User: The target is molybdenum cofactor guanylyltransferase from Sphingomonadales, possibly a single domain of it: MKILGVVLAGGRSSRFGSDKAEASWHGGSLLDNAVTFLAPQVDEVRVAGREDAPVASLADWPAPGFGPLGGIAAALREACSRRFDAVLSIPVDAPMLPDDLSSTLQPGPSFLSELPVAGCWPVETLAPLEELMLSDRSKSVRAFAEACGARTVSLDRPIFNINTVDDLQRAHAFERETH

The starting design is a 68-residue minibinder: MDEVFERFARVLIQVLLKGDLDERGARELRQNFRKEVAIAERQGIDTSEIERAYDAAEARYYRERARQ

Here is the predicted structure of the unmutated complex.
Amino acid sequence: MKILGVVLAGGRSSRFGSDKAEASWHGGSLLDNAVTFLAPQVDEVRVAGREDAPVASLADWPAPGFGPLGGIAAALREACSRRFDAVLSIPVDAPMLPDDLSSTLQPGPSFLSELPVAGCWPVETLAPLEELMLSDRSKSVRAFAEACGARTVSLDRPIFNINTVDDLQRAHAFERETH
Amino acid sequence: MDEVFERFARVLIQVLLKGDLDERGARELRQNFRKEVAIAERQGIDTSEIERAYDAAEARYYRERARQ
Repeated sequence: MKILGVVLAGGRSSRFGSDKAEASWHGGSLLDNAVTFLAPQVDEVRVAGREDAPVASLADWPAPGFGPLGGIAAALREACSRRFDAVLSIPVDAPMLPDDLSSTLQPGPSFLSELPVAGCWPVETLAPLEELMLSDRSKSVRAFAEACGARTVSLDRPIFNINTVDDLQRAHAFERETH
Repeated sequence: MDEVFERFARVLIQVLLKGDLDERGARELRQNFRKEVAIAERQGIDTSEIERAYDAAEARYYRERARQ
């Protein structure tokens, strides 16, 4: 199976006070961490939602305004055109995902119940995603997962999302406590 | 192949005709369409009919917004 990884790096960082993807994490950025985390689990990596990235970037497809689905769609379109079998998506704001995520989510379609943007999406799911995008229905990742019959996967531990500077400090504190 | 190009180009045309994009979104959609055309041209595909369809949809999009 040939898998295209995508880091979803667009979106809301206003409460963070600066660019969240550039926030420091273990001597690099959250973006650097997400790319480094994903690279050994997939065949190639892309970043969606930013142009200035350590790997090739993708503009949201078909256009801006589809939230995280725009980045997933861009990756699925790329995977289809370049003959990948599936996309593995992760957000930039969850730096403590388990390092066996790819094997846990395969085979797709599948996603984490605690973090729906973290999922494995076969290229065949692009068609139902396009149908959802052209509909008047809600454009959420959960709606997409339902439309393609995705398997829900739950981790046995909390997932920390970084939305504020306080979240970042809490994530560092939690990590020190458990290690 | 021609089927993959036509599929992706048709989605872009349908998004444009849906009419929900603001003008920035329509400009970004046009850039994505140009990328699809460039890929198809490198593969030797004749894109002229689809380009005309996109141009017609785009003209309709801007006419409808001018009425608002």

Where does it sit on the target?

Expert: It covers the target loop from A59 to F66 and the neighboring helices. The binder's first helix lays nonpolar side chains against target W61, P62 and L134, flanked by salt bridges to target E130 and D136. Its second helix follows the loop and hydrogen-bonds to its backbone. All structures and outcomes here are computed, with nothing measured in an experiment.

User: What does R7->Y + F8->L do as a first step?

Expert: The pair comes out behind in the prediction, so the starting design remains the incumbent. Binder R7 forms a salt bridge with target E130, and F8 nestles among target W61, R77, C80 and L126. The variant cannot be placed reliably. Losing either the charge or the ring at position 8 could matter, but this step cannot separate them.

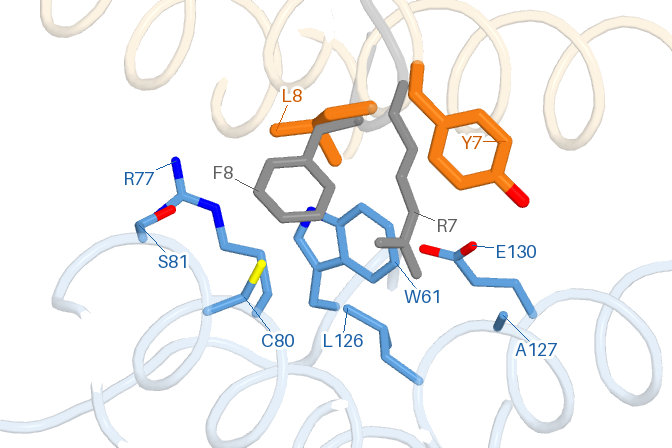
R7->Y + F8->L is overlaid on the earlier pose, with old side chains gray, new ones orange and target residues, including W61, R77 and E130, blue. The close-ups each come from a single predicted structure, whose polar contacts are dashed; the text counts only contacts that most of the models share.

User: What about E28->G?

Expert: It is predicted to bind far more tightly and becomes the incumbent. Binder E28 rests against target P64, whereas glycine hardly reaches it. Glycine usually destabilizes a helix, so the gain may mean that a bulky, charged side chain is a poor neighbor for this nonpolar proline.

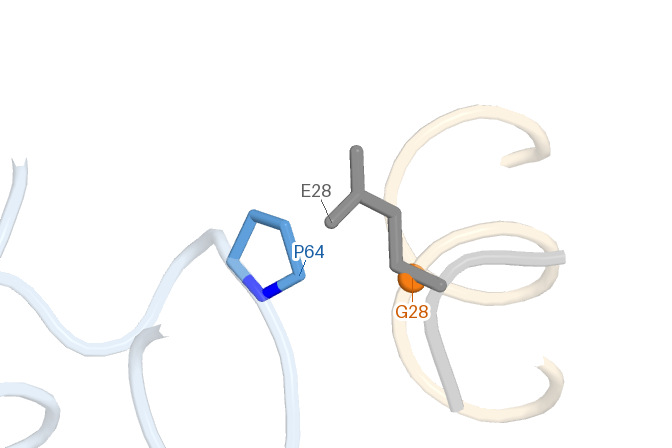
E28->G is shown beside target P64.

User: How does L12->W fare?

Expert: It underperforms badly in silico, and leucine stays. Binder L12 fits against target W61 and P62, but with tryptophan no dependable binding arrangement emerges. The large ring system probably needs more room than the loop leaves.

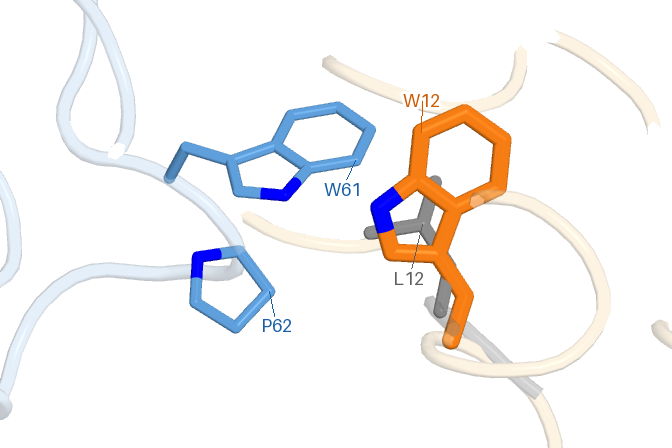
L12->W is superimposed on the earlier pose, next to target W61 and P62.

User: And F8->L by itself?

Expert: The predicted effect is negative, so F8 is retained. Leucine still meets target W61 and R77 but gives up phenylalanine's contacts with target C80 and L126. The longer, flat ring seems to fill this patch more completely.

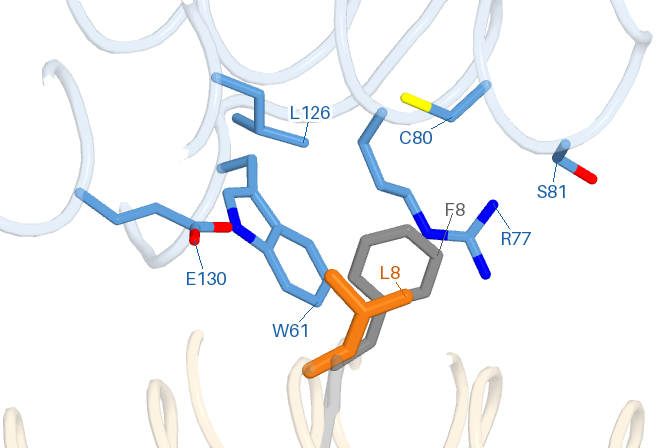
F8->L appears among target W61, R77, C80 and L126.

User: What happens with V11->N?

Expert: This mutation comes out far behind in the prediction and is dropped. In the incumbent, binder V11 leans on target E130; with asparagine, the binder's placement is uncertain. A polar amide may be costly here because it would shed water without necessarily finding hydrogen-bond partners.

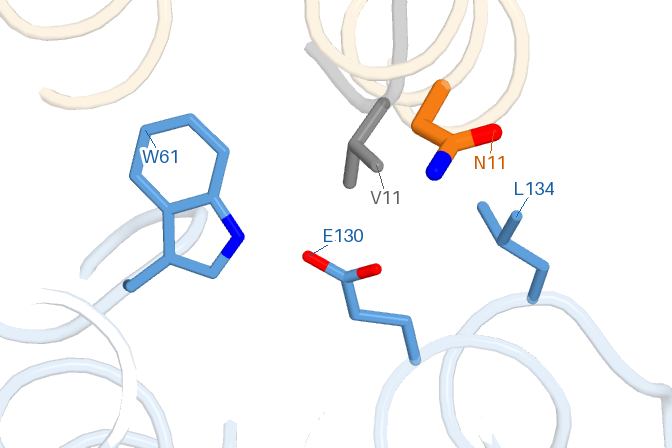
V11->N is drawn with target W61, E130 and L134.

User: What about L21->F, in the binder's loop?

Expert: The variant is predicted to bind much more weakly, leaving the incumbent in place. Binder L21 touches target A63, while phenylalanine finds no lasting contact with the target. Both are hydrophobic, which suggests that leucine's smaller, more flexible shape is what suits this spot.

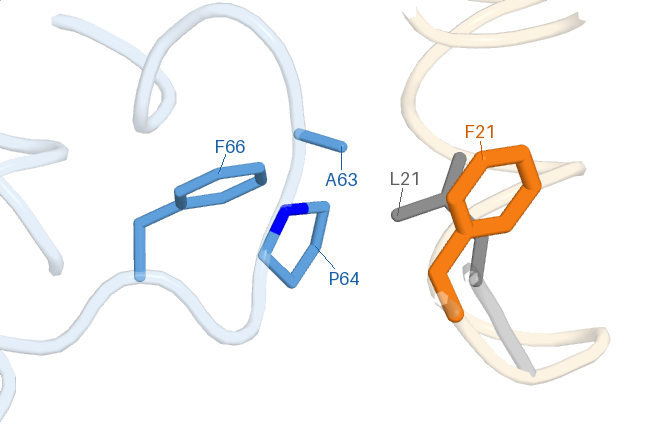
L21->F is shown with target A63, P64 and F66.

User: How does K18->N compare?

Expert: Its predicted effect is strongly negative, and it is not kept. Binder K18 lies along target L134 and S135 and forms a salt bridge with D136, despite the target's positive K139 nearby. Asparagine holds none of these contacts, plausibly because it is short and uncharged. Elsewhere, binder V15 gains target F66, but binder F8, V11 and V15 lose target C80, E130 and L134, respectively.

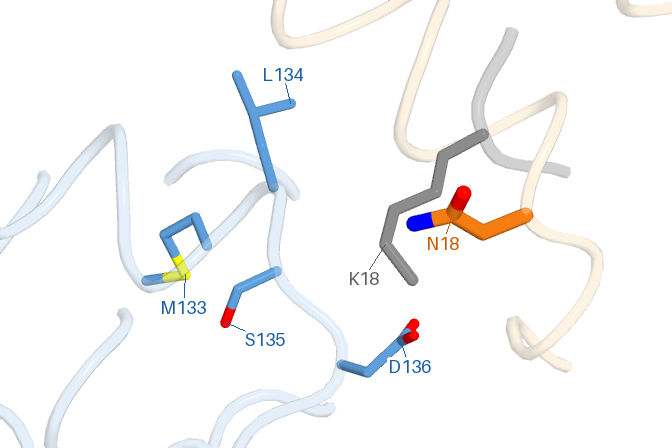
K18->N appears alongside target L134, S135 and D136.

User: And K18->E at the same position?

Expert: It underperforms the incumbent in silico, so lysine stays. Glutamate only grazes target L134, and the salt bridge is gone. Binder V15 again picks up target F66, while binder F8 and L21 lose target C80 and A63. Reversing the charge costs less than asparagine does, so charge alone cannot explain both steps. Side-chain length may also count.

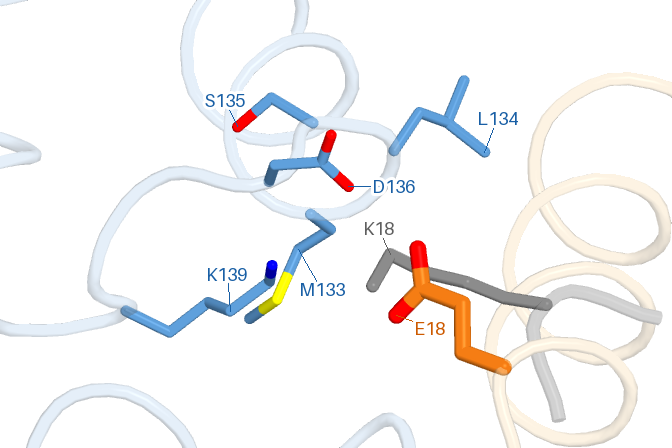
K18->E is pictured with target L134, D136 and K139.

User: What comes of G25->D + K35->R?

Expert: The pair comes out ahead in the prediction, and both mutations join G28 in the incumbent. Binder G25 only skims target A63 and P64, whereas aspartate settles against P64. At binder position 35, lysine and arginine alike scarcely reach target A59. Binder K18 also gains a hydrogen bond to the backbone of target S135, while binder L29 loses target P62. The added contacts may explain the gain, but neither mutation can be credited alone.

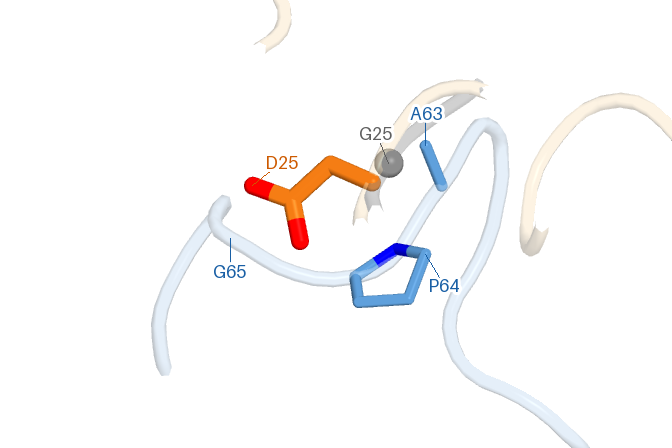
G25->D is shown near target A63, P64 and G65.

User: What does L12->I do?

Expert: It comes out about level in the prediction, and the incumbent keeps leucine. Isoleucine has only a light touch on target W61 and P62, where leucine packs. Binder V11 and V15 gain target P62 and F66, and binder E36 gains a hydrogen bond to target W61, while binder R7 and L21 lose target L126 and F66. These shifts may roughly cancel.

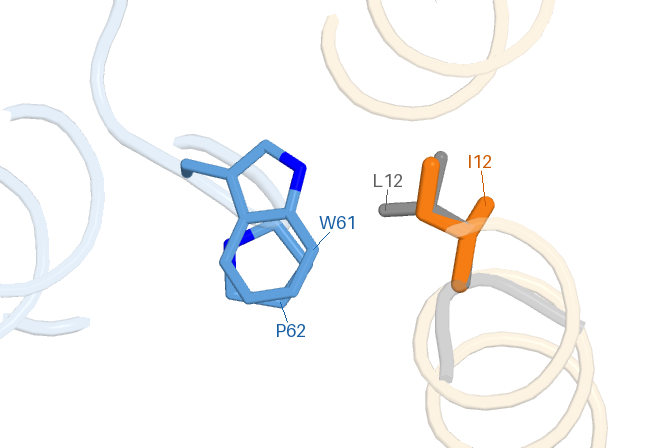
L12->I is drawn beside target W61 and P62.

User: How about N32->Y?

Expert: Predicted binding is far weaker, so the mutation is discarded. Binder N32 hydrogen-bonds to the backbone of target D60 and P62 while resting on W61. The tyrosine variant has no trustworthy placement. Its ring likely crowds the loop and cannot reproduce the small amide's bonding geometry.

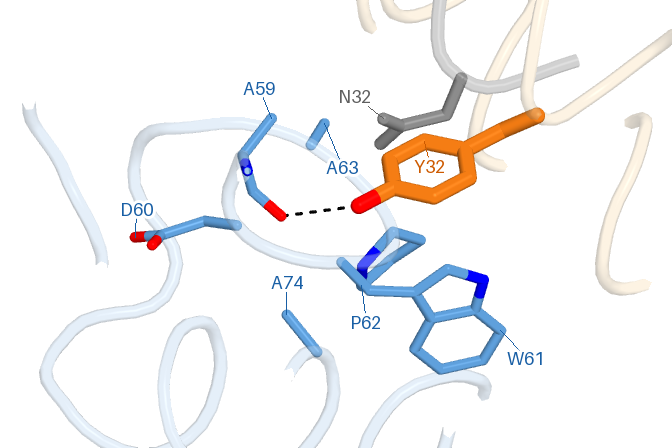
N32->Y appears with target residues including D60, W61 and P62.

User: What is the result of V11->F?

Expert: It outperforms the incumbent in silico and is carried forward. Binder V11 contacts target W61 and E130; phenylalanine keeps those and extends to target P62, M133 and L134. Binder R7 loses its contact with target L126. The ring appears to fill a largely nonpolar space between the target's loop and helix that valine leaves open.

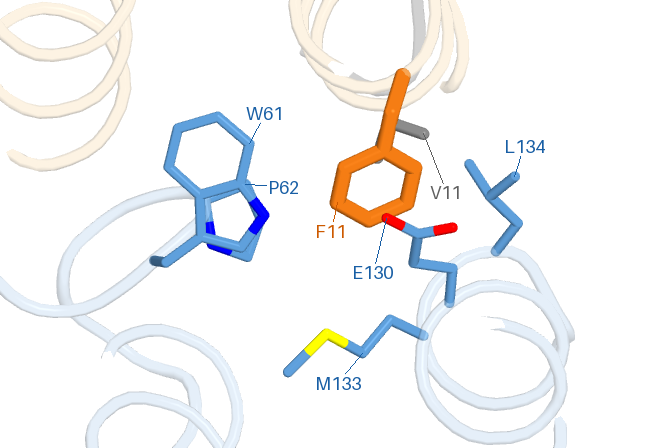
V11->F is shown amid target W61, P62, E130, M133 and L134.

User: And L29->I + N32->D?

Expert: Together they fall far behind in the prediction, and neither is adopted. In the incumbent, binder L29 meets target A63 and binder N32 bonds to the target loop's backbone. The variant's position is too uncertain to assign contacts. Aspartate lacks asparagine's hydrogen-bond donor, and isoleucine branches closer to the backbone, so either or both could be responsible.

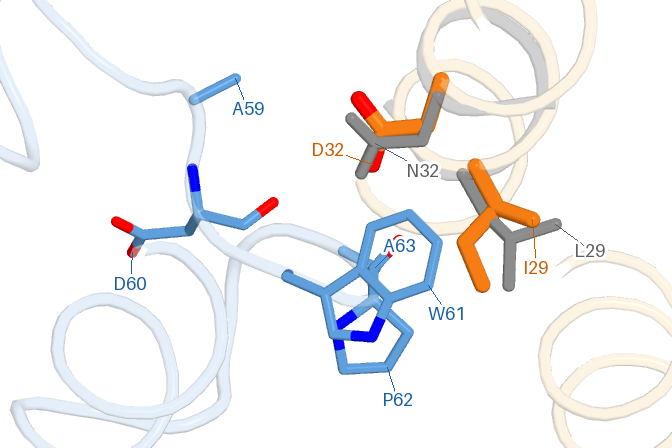
L29->I + N32->D is laid over the earlier pose, beside target A59 through A63.

User: What about L12->A + Q14->R?

Expert: The predicted effect is strongly negative, so the incumbent stands. Alanine at binder position 12 loses target P62 and just brushes W61, while arginine at 14 contacts target L134 as glutamine does. Binder R7 and L29 regain target L126 and P62. A gap left by alanine is a plausible cause, though this step does not isolate it.

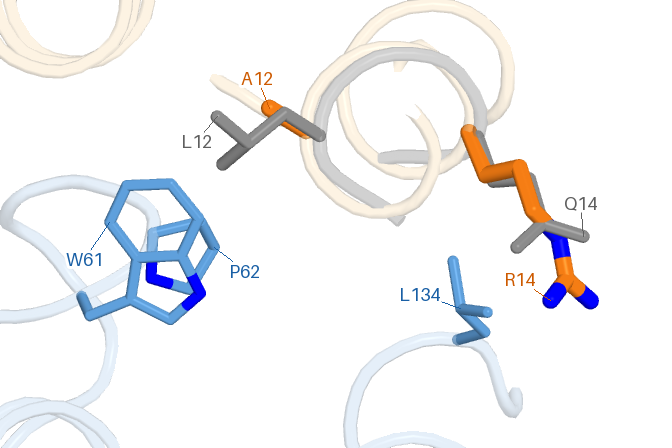
L12->A + Q14->R is pictured with target W61, P62 and L134.

User: How does N32->I turn out?

Expert: It is predicted to bind more weakly, and asparagine remains. Isoleucine sits against target W61 and P62 but cannot make asparagine's hydrogen bonds to the backbone. Binder L21 also loses target A63. Nonpolar packing seems to be only a partial substitute for those bonds.

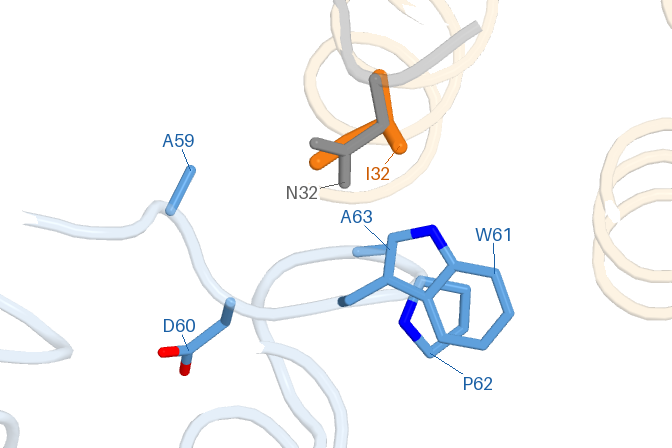
N32->I is drawn next to target D60, W61 and P62.

User: Which design is best overall, and what does this target want from a binder?

Expert: The best carries V11->F + G25->D + E28->G + K35->R: MDEVFERFARFLIQVLLKGDLDERDARGLRQNFRREVAIAERQGIDTSEIERAYDAAEARYYRERARQ

It comes out far ahead of the start in the prediction, with a confidently modelled interface.

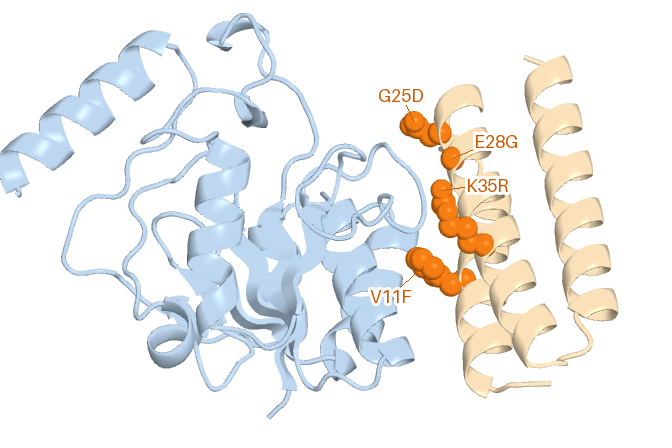
The final complex has the target in pale blue and the binder in pale orange, with side chains that differ from the start as orange spheres.

The predictions favor a hydrophobic face fitted around target W61 and P62, with phenylalanine at binder positions 8 and 11 and a medium-sized aliphatic residue at 12. They also favor binder L21 against target A63 and F66, binder K18 reaching target D136, and binder N32 bonding to the loop backbone. Near target P64, they prefer glycine to glutamate at binder position 28, while D25 is supported only together with R35. Binder R7 and E36 keep their salt bridges to target E130 and R77, though neither is tested alone.

The changes to avoid, by these predictions, are large aromatic rings at binder positions 12, 21 and 32, a polar amide at 11, a smaller side chain at 8, and replacements that give up the salt bridge of K18 or the hydrogen bonds of N32.